The surface covered by this nanobody combined a helical stretch rich in glutamates, neighboring hydrophobic side chains and a long loop near the C-terminus. It belonged to an HTH araC/xylS-type domain-containing protein from Chitinophagaceae.

Target sequence: MKKYICTAADRKKIIKAKDILDAEFNKPFSLNRLARKTGMNPTKLCELFKETQLFTPYEFLIELRAEEAIELLLKTKLRIYEIARKCGYATTEPFSKMYKRHTGMAPSKWRKLQLSAPKGTYPLIMKPLLPARYRNI

Starting nanobody: QVQLQESGGGLVQAGGSLRLSCAASAAISNFFVVGWYRQAPGKERAAAAAASIRGRTEAADSVKGRFTISRDNAKNTVYLQMNSLKPEDTAVYYCAAFPGLFTGEEYWGQGTQVTVSS

A model of the two together, with the target as the first chain:
């Protein structure tokens, strides 16, 4: 089994990669561009990033976009296409597909359910991480 | 496999403050959500405060303005600063960490007792 050993220098490059993904989460993703910016081979970057960060670089980006989408859906009245654009999607369809994969439903439906949630329920950005039995109290 | 260990619980008078600490065996910068959850006697476990990987925080309405969650990635530690404590804050407080926003994986500490007396 082939395993890279993550050196101290590699950890610095992974941190740089995370900072780039966080700063540019709304821009098109390219593993090759990320690798060039960090000075790391693309395959090594992907494998060490996943080993150390629990996600591939792309998976990490998708989680960042999902977090931003949740915030915008809950805290703004922006239309779905505006949220899609702010999260790095040129059109609504790929954004809605990503969002449904993460939450189980389309963004507009998800927003409607959250905004009508019973008083005293914890905001859903934090509640999806509770066991299901706690979510609708 | 991630281990979480809480500390800093205890007995405190109403109006007082406590700071809970949660030491993690793995880098907490890897987890999209870390949080503090509490279970009062006879009640279900509920979220008190949580922080996202991007540093956004949320708190339950009942503790908003009084409880502040923070994380120190260099020390692999999550903190809960609890101010203006009330008897109804009496509970076992659990640290929890979640790798992703909607994944099924979750890691929990064993809990630390906080008791707020009148």
């Amino acid at each position: 089994m082939k395993k890279y050993i993550c050196t101290a220098a590699d950890r610095k490059k992974i941190i740089k990669a995370k900072d780039i993904l966080d700063a540019e989460f709304n821009k098109p993703f390219s593993l090759n561009r990320l690798a060039r910016k960090t000075g790391m081979n693309p395959t090594k970057l992907c494998e060490l990033f996943k080993e150390t960060q629990l996600f591939t670089p792309y998976e990490f980006l998708i989680e960042l976009r999902a977090e931003e989408a949740i915030e915008l859906l809950l805290k703004t009245k922006l239309r779905i296409y505006e949220i899609a654009r702010k999260c790095g999607y040129a059109t609504t369809e790929p954004f809605s597909k990503m969002y449904k994969r993460h939450t189980g439903m389309a963004p507009s439906k998800w927003r409607k359910l959250q905004l009508s949630a019973p008083k005293g329920t914890y905001p859903l950005i934090m509640k999806p991480l509770l066991p299901a039995r706690y979510r609708n109290i | 496999q991630v281990q979480l260990q809480e500390s800093g619980g205890g007995l405190v008078q109403a109006g007082g403050s406590l700071r809970l600490s949660c030491a993690a065996s793995a880098a907490i910068s890897n987890f999209f959500v870390v949080g503090w959850y509490r279970q009062a006697p006879g009640k279900e476990r509920a979220a008190a405060a949580a922080a996202s990987i991007r540093g956004r925080t949320e708190a339950a309405d009942s503790v908003k303005g009084r409880f502040t969650i923070s994380r120190d990635n260099a020390k692999n530690t999550v903190y809960l600063q609890m101010n203006s404590l009330k008897p109804e804050d009496t509970a076992v407080y659990y640290c929890a960490a979640f790798p992703g926003l909607f994944t099924g994986e979750e890691y929990w500490g064993q809990g630390t007792q906080v008791t707020v007396s009148s």

All structures and outcomes here were computed, and binding was never measured. Residues are numbered sequentially along each chain, without an antibody scheme. Each variant was made from and compared with the reference, the best design so far, and mutated residues are always the binder's.

## Variant 1

Tyrosine went in place of Glu58 in CDR2 and valine in place of Leu101 in CDR3. Glu58 had formed a salt bridge with target Lys75, while Leu101 had rested on target Ala66 and Glu67.

The pair was predicted to be beneficial and became the reference. In a shifted pose, Tyr58 hydrogen-bonded to target Glu71 and touched target Leu124, while Val101 kept leucine's contacts. Tyrosine's hydroxyl and ring may suit this mixed surface, though neither mutation was tested alone.

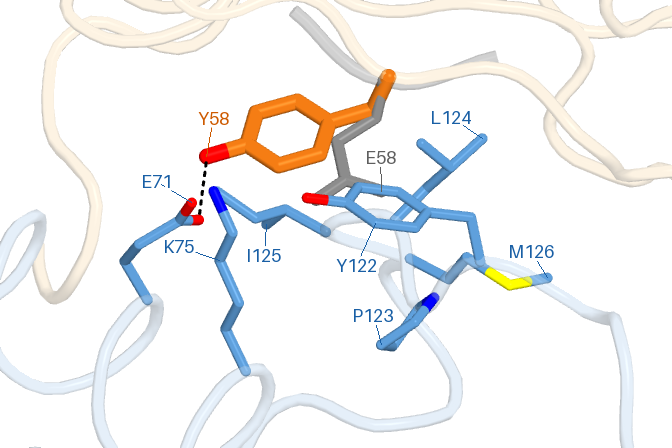
Tyrosine (orange) in place of Glu58 (gray), with target residues including Glu71, Lys75 and Leu124 in blue. The close-ups each come from a single predicted structure, whose polar contacts are dashed; the discussion ignores those that don't recur across predictions.

## Variant 2

Proline went in place of Glu105, a CDR3 residue without a persistent target contact.

This ranked higher and was carried forward. Proline also lacked a stable contact, but the pose moved and binder Asn30 gained a hydrogen bond to target Lys18. Stiffening the loop or removing a negative charge may have helped indirectly.

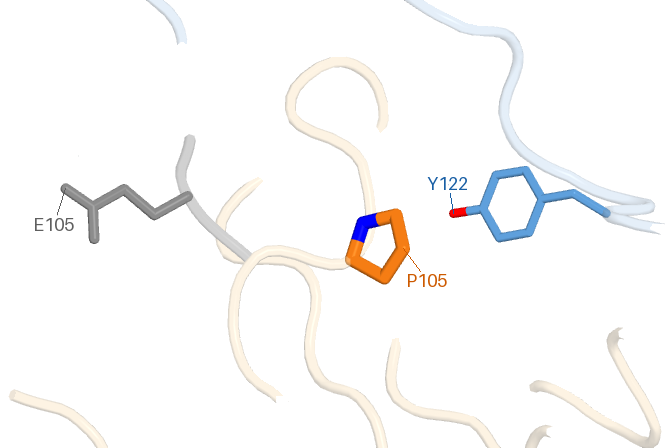
Proline in place of Glu105, with target Tyr122 and the old binder superimposed on the new pose.

## Variant 3

This variant had histidine in place of Arg56, asparagine of Tyr58, leucine of Phe98 and glycine of Thr103. On the target, Arg56 had paired with Glu67 and Glu68, Tyr58 had bonded to Glu71, and the other two had touched Ile125 and Phe55, respectively.

Predicted affinity was far lower. His56 touched target Glu71 without salt bridges, Asn58 met target Tyr122, and Leu98 and Gly103 had no lasting partners. Lost charge pairing and packing probably both mattered.

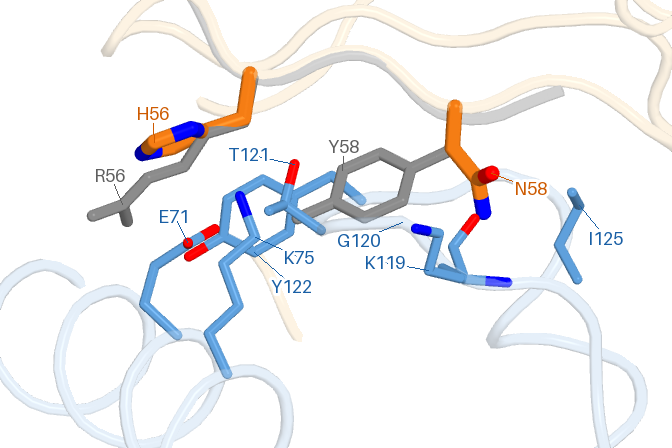
Asparagine in place of Tyr58 and histidine of Arg56, with target Glu71, Lys75 and Tyr122 and the old binder superimposed.

## Variant 4

Tyrosine went in place of Asn30 in CDR1, the hydrogen-bond partner of target Lys18.

The mutation was predicted to be strongly deleterious. Tyr30 lay against target Gln53, the pose shifted, and binder Phe102 lost packing with target Ile62 and Glu63. A bulky ring here may have displaced distant parts of the interface.

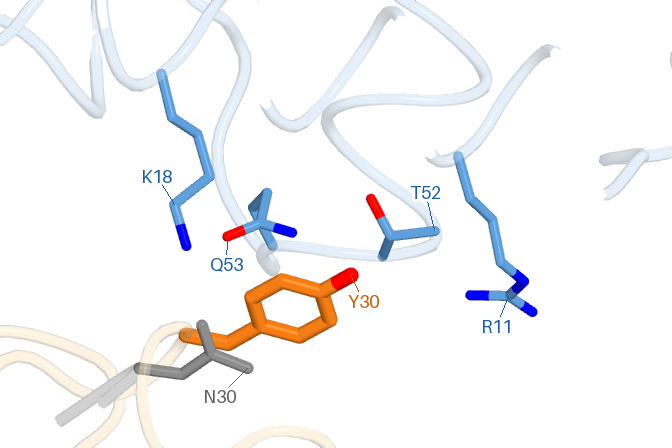
Tyrosine in place of Asn30, with target Lys18, Thr52 and Gln53.

## Variant 5

Tyrosine in place of Asn30 was combined with histidine in place of Arg56. The former residues had engaged target Lys18 and the target's Glu67–Glu68 pair, respectively.

The variant ranked far lower. Tyr30 touched target Leu54, and His56 stayed against target Glu67 and Glu71 without salt bridges. Histidine, shorter and mostly uncharged, probably substituted poorly for arginine, but Tyr30 had already been costly alone.

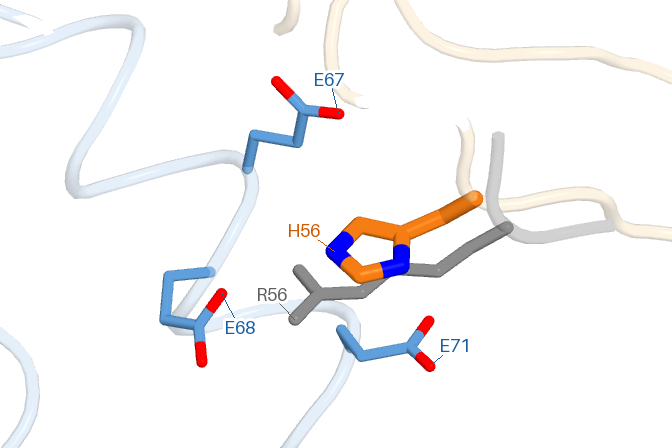
Histidine in place of Arg56, with target Glu67, Glu68 and Glu71.

## Variant 6

Isoleucine went in place of Val33, glutamine of Tyr58, leucine of Phe98 and alanine of Phe102. Val33 had lacked a regular partner. On the target, Tyr58 had contacted Glu71 and Leu124, Phe98 had touched Ile125, and Phe102 had filled a pocket including Ile62, Ala66, Met98 and Tyr99.

Predicted affinity fell sharply. Ala102 retained only target His102 and Thr103, and Leu98 lost its contact. Ile33 reached target Leu124 and Gln58 met target Tyr122. Emptying the pocket was one plausible cause.

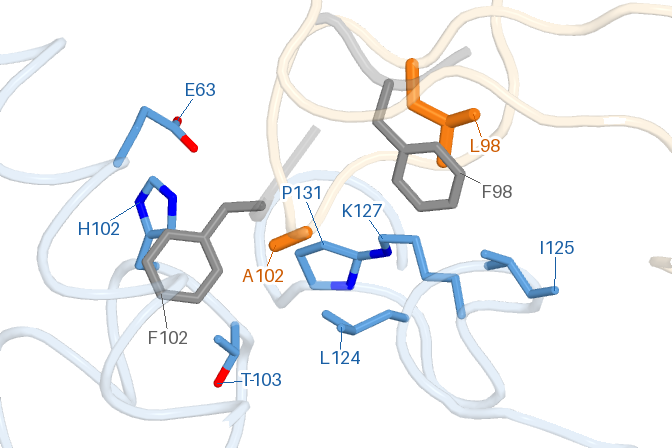
Alanine in place of Phe102 and leucine of Phe98, with target His102, Thr103 and Ile125.

## Variant 7

The mutations were glutamate in place of Phe32, lysine of Arg56, serine of Tyr58 and threonine of Tyr107. Phe32 had lain against target Phe60, Glu63 and Leu64. Arg56 and Tyr58 had both contacted target Glu71, and Tyr107 had grazed target Leu54.

This ranked far lower, and the binder could not be placed reliably. A carboxylate on a hydrophobic patch beside target Glu63 may have contributed.

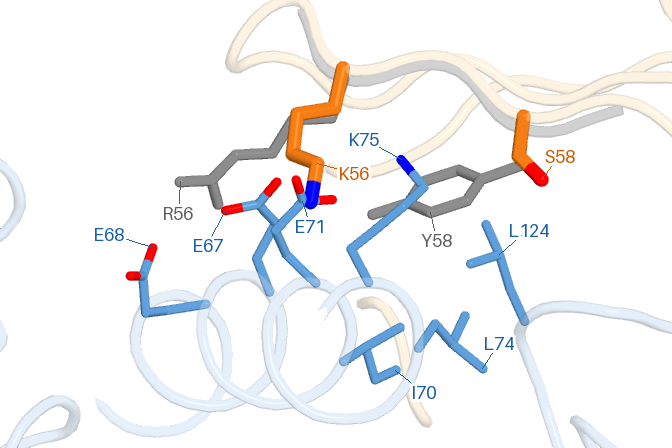
Serine in place of Tyr58 and lysine of Arg56, overlaid on the earlier pose with target Glu67, Glu68 and Glu71.

## Variant 8

CDR3 received methionine in place of Pro99, phenylalanine of Gly100, tyrosine of Phe102 and leucine of Tyr107. Pro99 and, faintly, Tyr107 had touched target Leu54, Gly100 had skimmed target Phe55 and Glu63, and Phe102 had occupied the pocket.

The set was predicted to be strongly deleterious. Phe100 took over the pocket, Tyr102 moved to target Arg135, and Met99 met target Phe55. Binder Phe32 lost target Phe60 and Leu64, suggesting that the rearrangement sacrificed packing elsewhere.

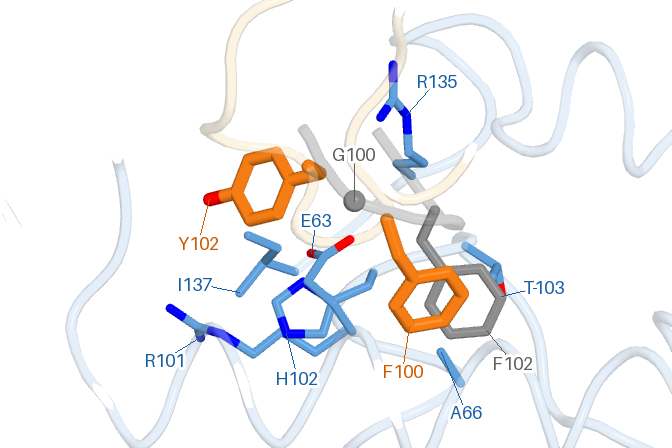
Tyrosine in place of Phe102 and phenylalanine of Gly100, with target Ala66, His102 and Arg135 and the old binder superimposed.

## Variant 9

Threonine went in place of Phe32, which had covered target Phe60 and Leu64, and phenylalanine in place of Tyr107, which had brushed target Leu54.

Predicted affinity was much lower, with no dependable pose. Losing the ring at position 32 seemed the likelier cause, although the mutations were not separated.

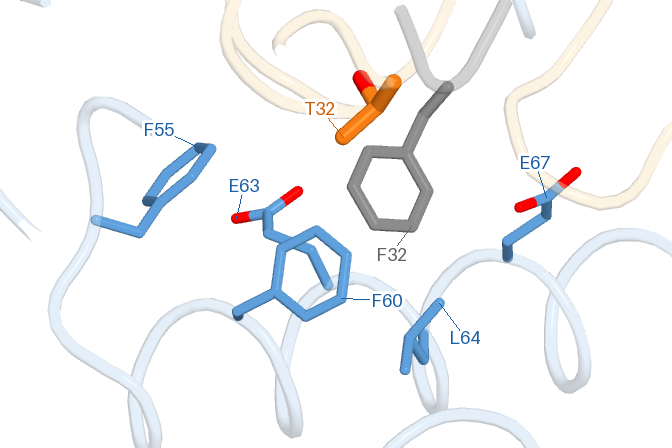
Threonine in place of Phe32, with target Phe60, Glu63 and Leu64.

## Variant 10

Glycine went in place of Phe32 and methionine in place of Phe98, whose rings had contacted the target's Phe60 patch and Ile125, respectively.

The variant ranked far below the reference, and its placement was uncertain. Glycine offers no side chain for packing and may also have loosened CDR1.

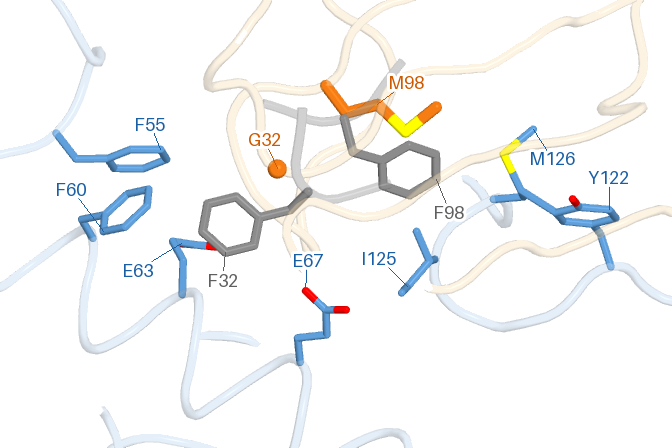
Glycine in place of Phe32 and methionine of Phe98, with target Phe60, Glu63 and Ile125.

## Variant 11

This variant had alanine in place of Ser52, glutamine of Arg54, isoleucine of Phe102 and serine of Thr103. On the target, Ser52 had hydrogen-bonded to Glu67 and Arg54 had formed salt bridges with Asp22 and Glu67. Binder Phe102 had filled the pocket, and binder Thr103 had touched target Phe55.

The combination was predicted to be highly deleterious. No trustworthy pose emerged, so the loss of partners for the acidic residues was only a possible explanation.

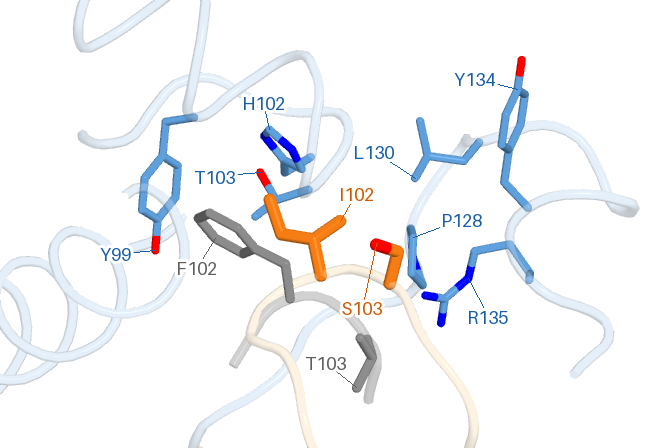
Isoleucine in place of Phe102 and serine of Thr103, overlaid on the earlier pose with target Tyr99, His102 and Pro128.

## Variant 12

Lysine went in place of Ser52, glutamine of Thr57, leucine of Phe102 and phenylalanine of Thr103. Ser52 had bonded to target Glu67, and the Thr57 backbone to target Lys75. Phe102 had sat in the pocket, with binder Thr103 against target Phe55.

Predicted affinity was higher, making this the reference. In the shifted pose, Lys52 formed salt bridges with target Glu67 and Glu71, while Gln57 only grazed target Lys75. Leu102 kept part of the pocket and reached target Met126. Phe103 lay on target His102, its backbone bonding to target Glu63 and Lys127. Better charge matching and added CDR3 contacts probably helped, but no single mutation could be credited.

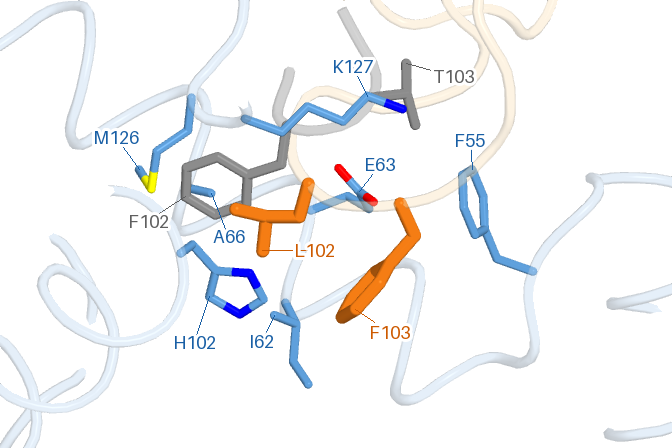
Leucine in place of Phe102 and phenylalanine of Thr103, with target Glu63, His102, Met126 and Lys127.

## Variant 13

Tryptophan went in place of Leu102, which had contacted target Ile62, Glu63, Ala66, His102 and Met126.

This ranked lower. Trp102 reached target Met98 and Tyr99 but gave up target Ile62 and Met126, while binder Val33 and Tyr37 lost target Leu124. The larger ring may have fitted at the expense of contacts with the target's loop.

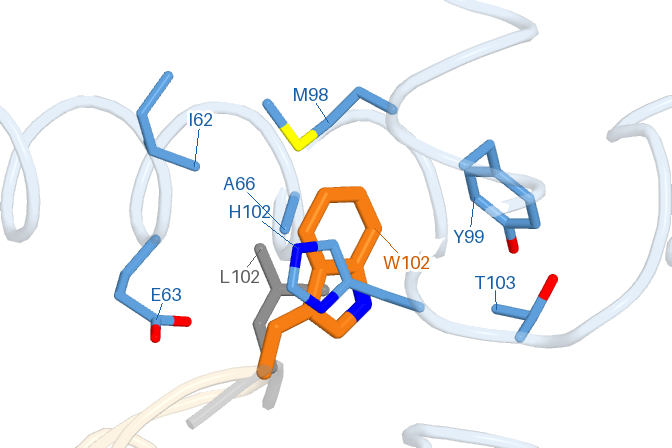
Tryptophan in place of Leu102, with target Ile62, Ala66, Met98 and Tyr99.

## Variant 14

Histidine went in place of Arg56, the partner of target Glu67 and Glu68, and lysine in place of Gly104, whose backbone had bonded to target Lys127.

Predicted affinity dropped steeply, and the pose was unresolved. Histidine probably forfeited the salt bridges, while lysine may have crowded the loop or repelled target Lys127.

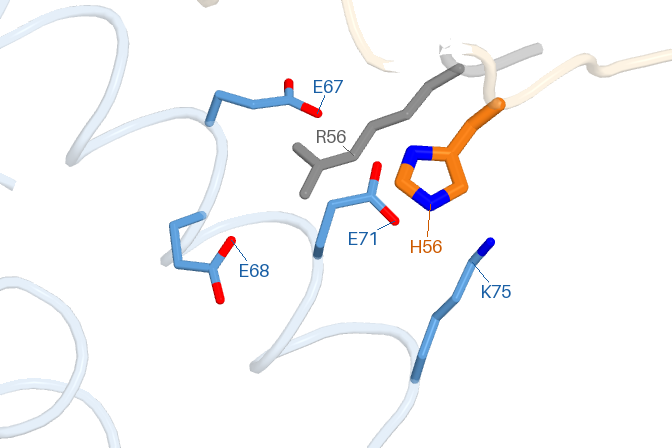
Histidine in place of Arg56, with target Glu67, Glu68, Glu71 and Lys75.

## Variant 15

Histidine in place of Arg56 came with aspartate in place of Gly100 and isoleucine in place of both Leu102 and Glu106. Arg56 had paired with target glutamates, Gly100 had skimmed target Glu63, Leu102 had occupied the pocket, and Glu106 had contacted target Leu129 and Leu130.

The variant ranked far lower and lacked a reliable pose. Removing a positive charge and adding a negative one near the acidic helix may have contributed.

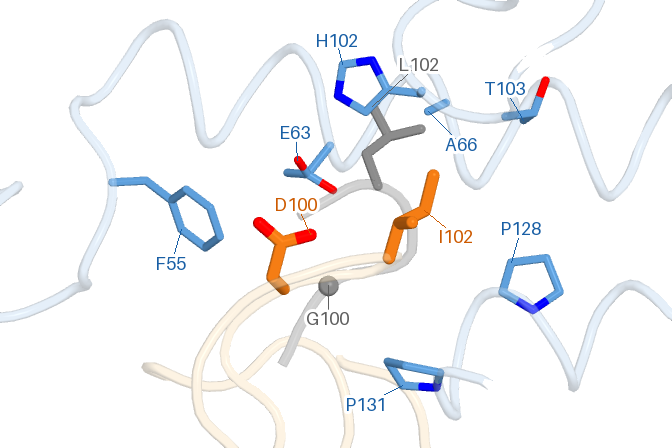
Isoleucine in place of Leu102 and aspartate of Gly100, with target Phe55, Glu63 and His102.

## Variant 16

Methionine went in place of Phe32 and phenylalanine in place of Gly100. Phe32 had covered target Phe60, Glu63, Leu64 and Glu67, while Gly100 had lightly touched target Phe55, Glu63, Ile125 and Lys127.

The pair was predicted to be strongly deleterious, leaving no credible pose. Methionine may not have matched the flat ring, and position 100 may have lacked room.

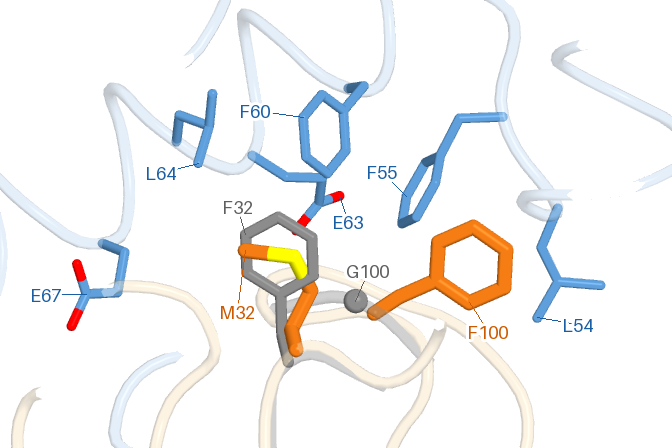
Methionine in place of Phe32 and phenylalanine of Gly100, with target Phe55, Phe60 and Glu63.

## Variant 17

Asparagine went in place of Tyr58, which by now rested on target Tyr122 and Leu124.

Predicted affinity was far lower. Asn58 held no lasting contact, the pose moved, and binder Phe32 and Tyr37 lost target Leu64 and Leu124, respectively. The ring had probably helped seat the binder against the target's loop.

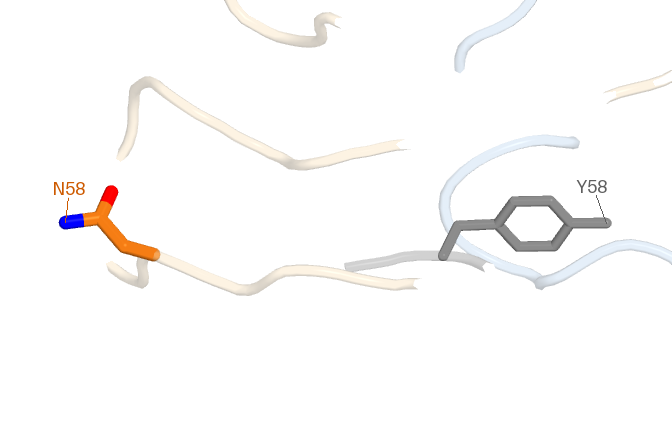
Asparagine in place of Tyr58, with the old binder superimposed and no target residue near enough to draw.

## Variant 18

Glutamine went in place of Phe32, tyrosine of Arg54, proline of Gly100 and arginine of Pro105. Phe32 had covered the target's Phe60 patch, Arg54 had paired with target Asp22 and Glu68, and the other two had grazed target Lys127.

This ranked much lower, with no pose firm enough to explain why. Removing both an aromatic contact and salt bridges was a plausible cause.

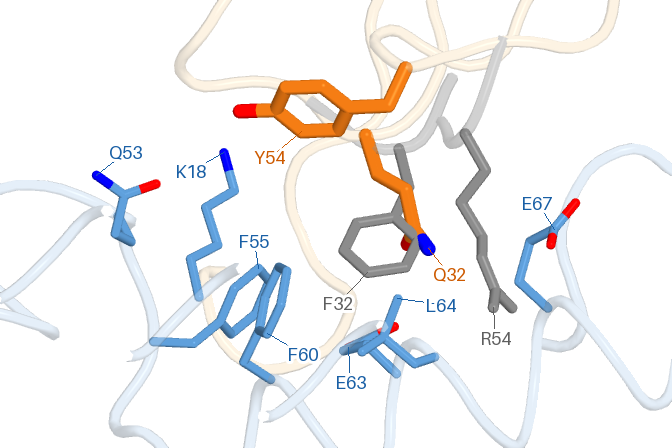
Glutamine in place of Phe32 and tyrosine of Arg54, overlaid on the earlier pose with target Phe60, Leu64 and Glu67.

## What the predictions favored

Variant 12 was the best overall, ranking far above the start with a confidently predicted interface. It carried Tyr58 and Val101 from variant 1, Pro105 from variant 2, and its own Lys52, Gln57, Leu102 and Phe103.

Final nanobody: QVQLQESGGGLVQAGGSLRLSCAASAAISNFFVVGWYRQAPGKERAAAAAAKIRGRQYAADSVKGRFTISRDNAKNTVYLQMNSLKPEDTAVYYCAAFPGVLFGPEYWGQGTQVTVSS

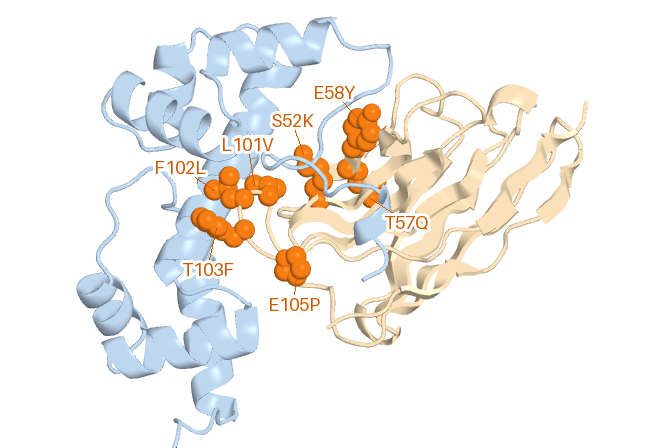
The final complex, with the target pale blue, the binder pale orange and side chains differing from the start as orange spheres.

The predictions favored long, positively charged side chains at binder positions 52, 54 and 56, facing target Asp22, Glu67, Glu68 and Glu71. They also favored aromatic rings at position 32, over target Phe60 and Leu64, and at 58, against target Tyr122 and Leu124. The preferred CDR3 had hydrophobic residues at 101 to 103, with leucine or phenylalanine at 102 in the pocket and backbone hydrogen bonds to target Glu63 and Lys127. It kept glycines at 100 and 104 and had proline at 105.

The clearest mutations to avoid, each predicted to be deleterious alone, were tyrosine at 30, asparagine at 58 and, less severely, tryptophan at 102. Every variant replacing Phe32, Arg54, Arg56, Phe98 or Gly100 also ranked far lower, but always alongside other mutations, so their individual importance remained an inference.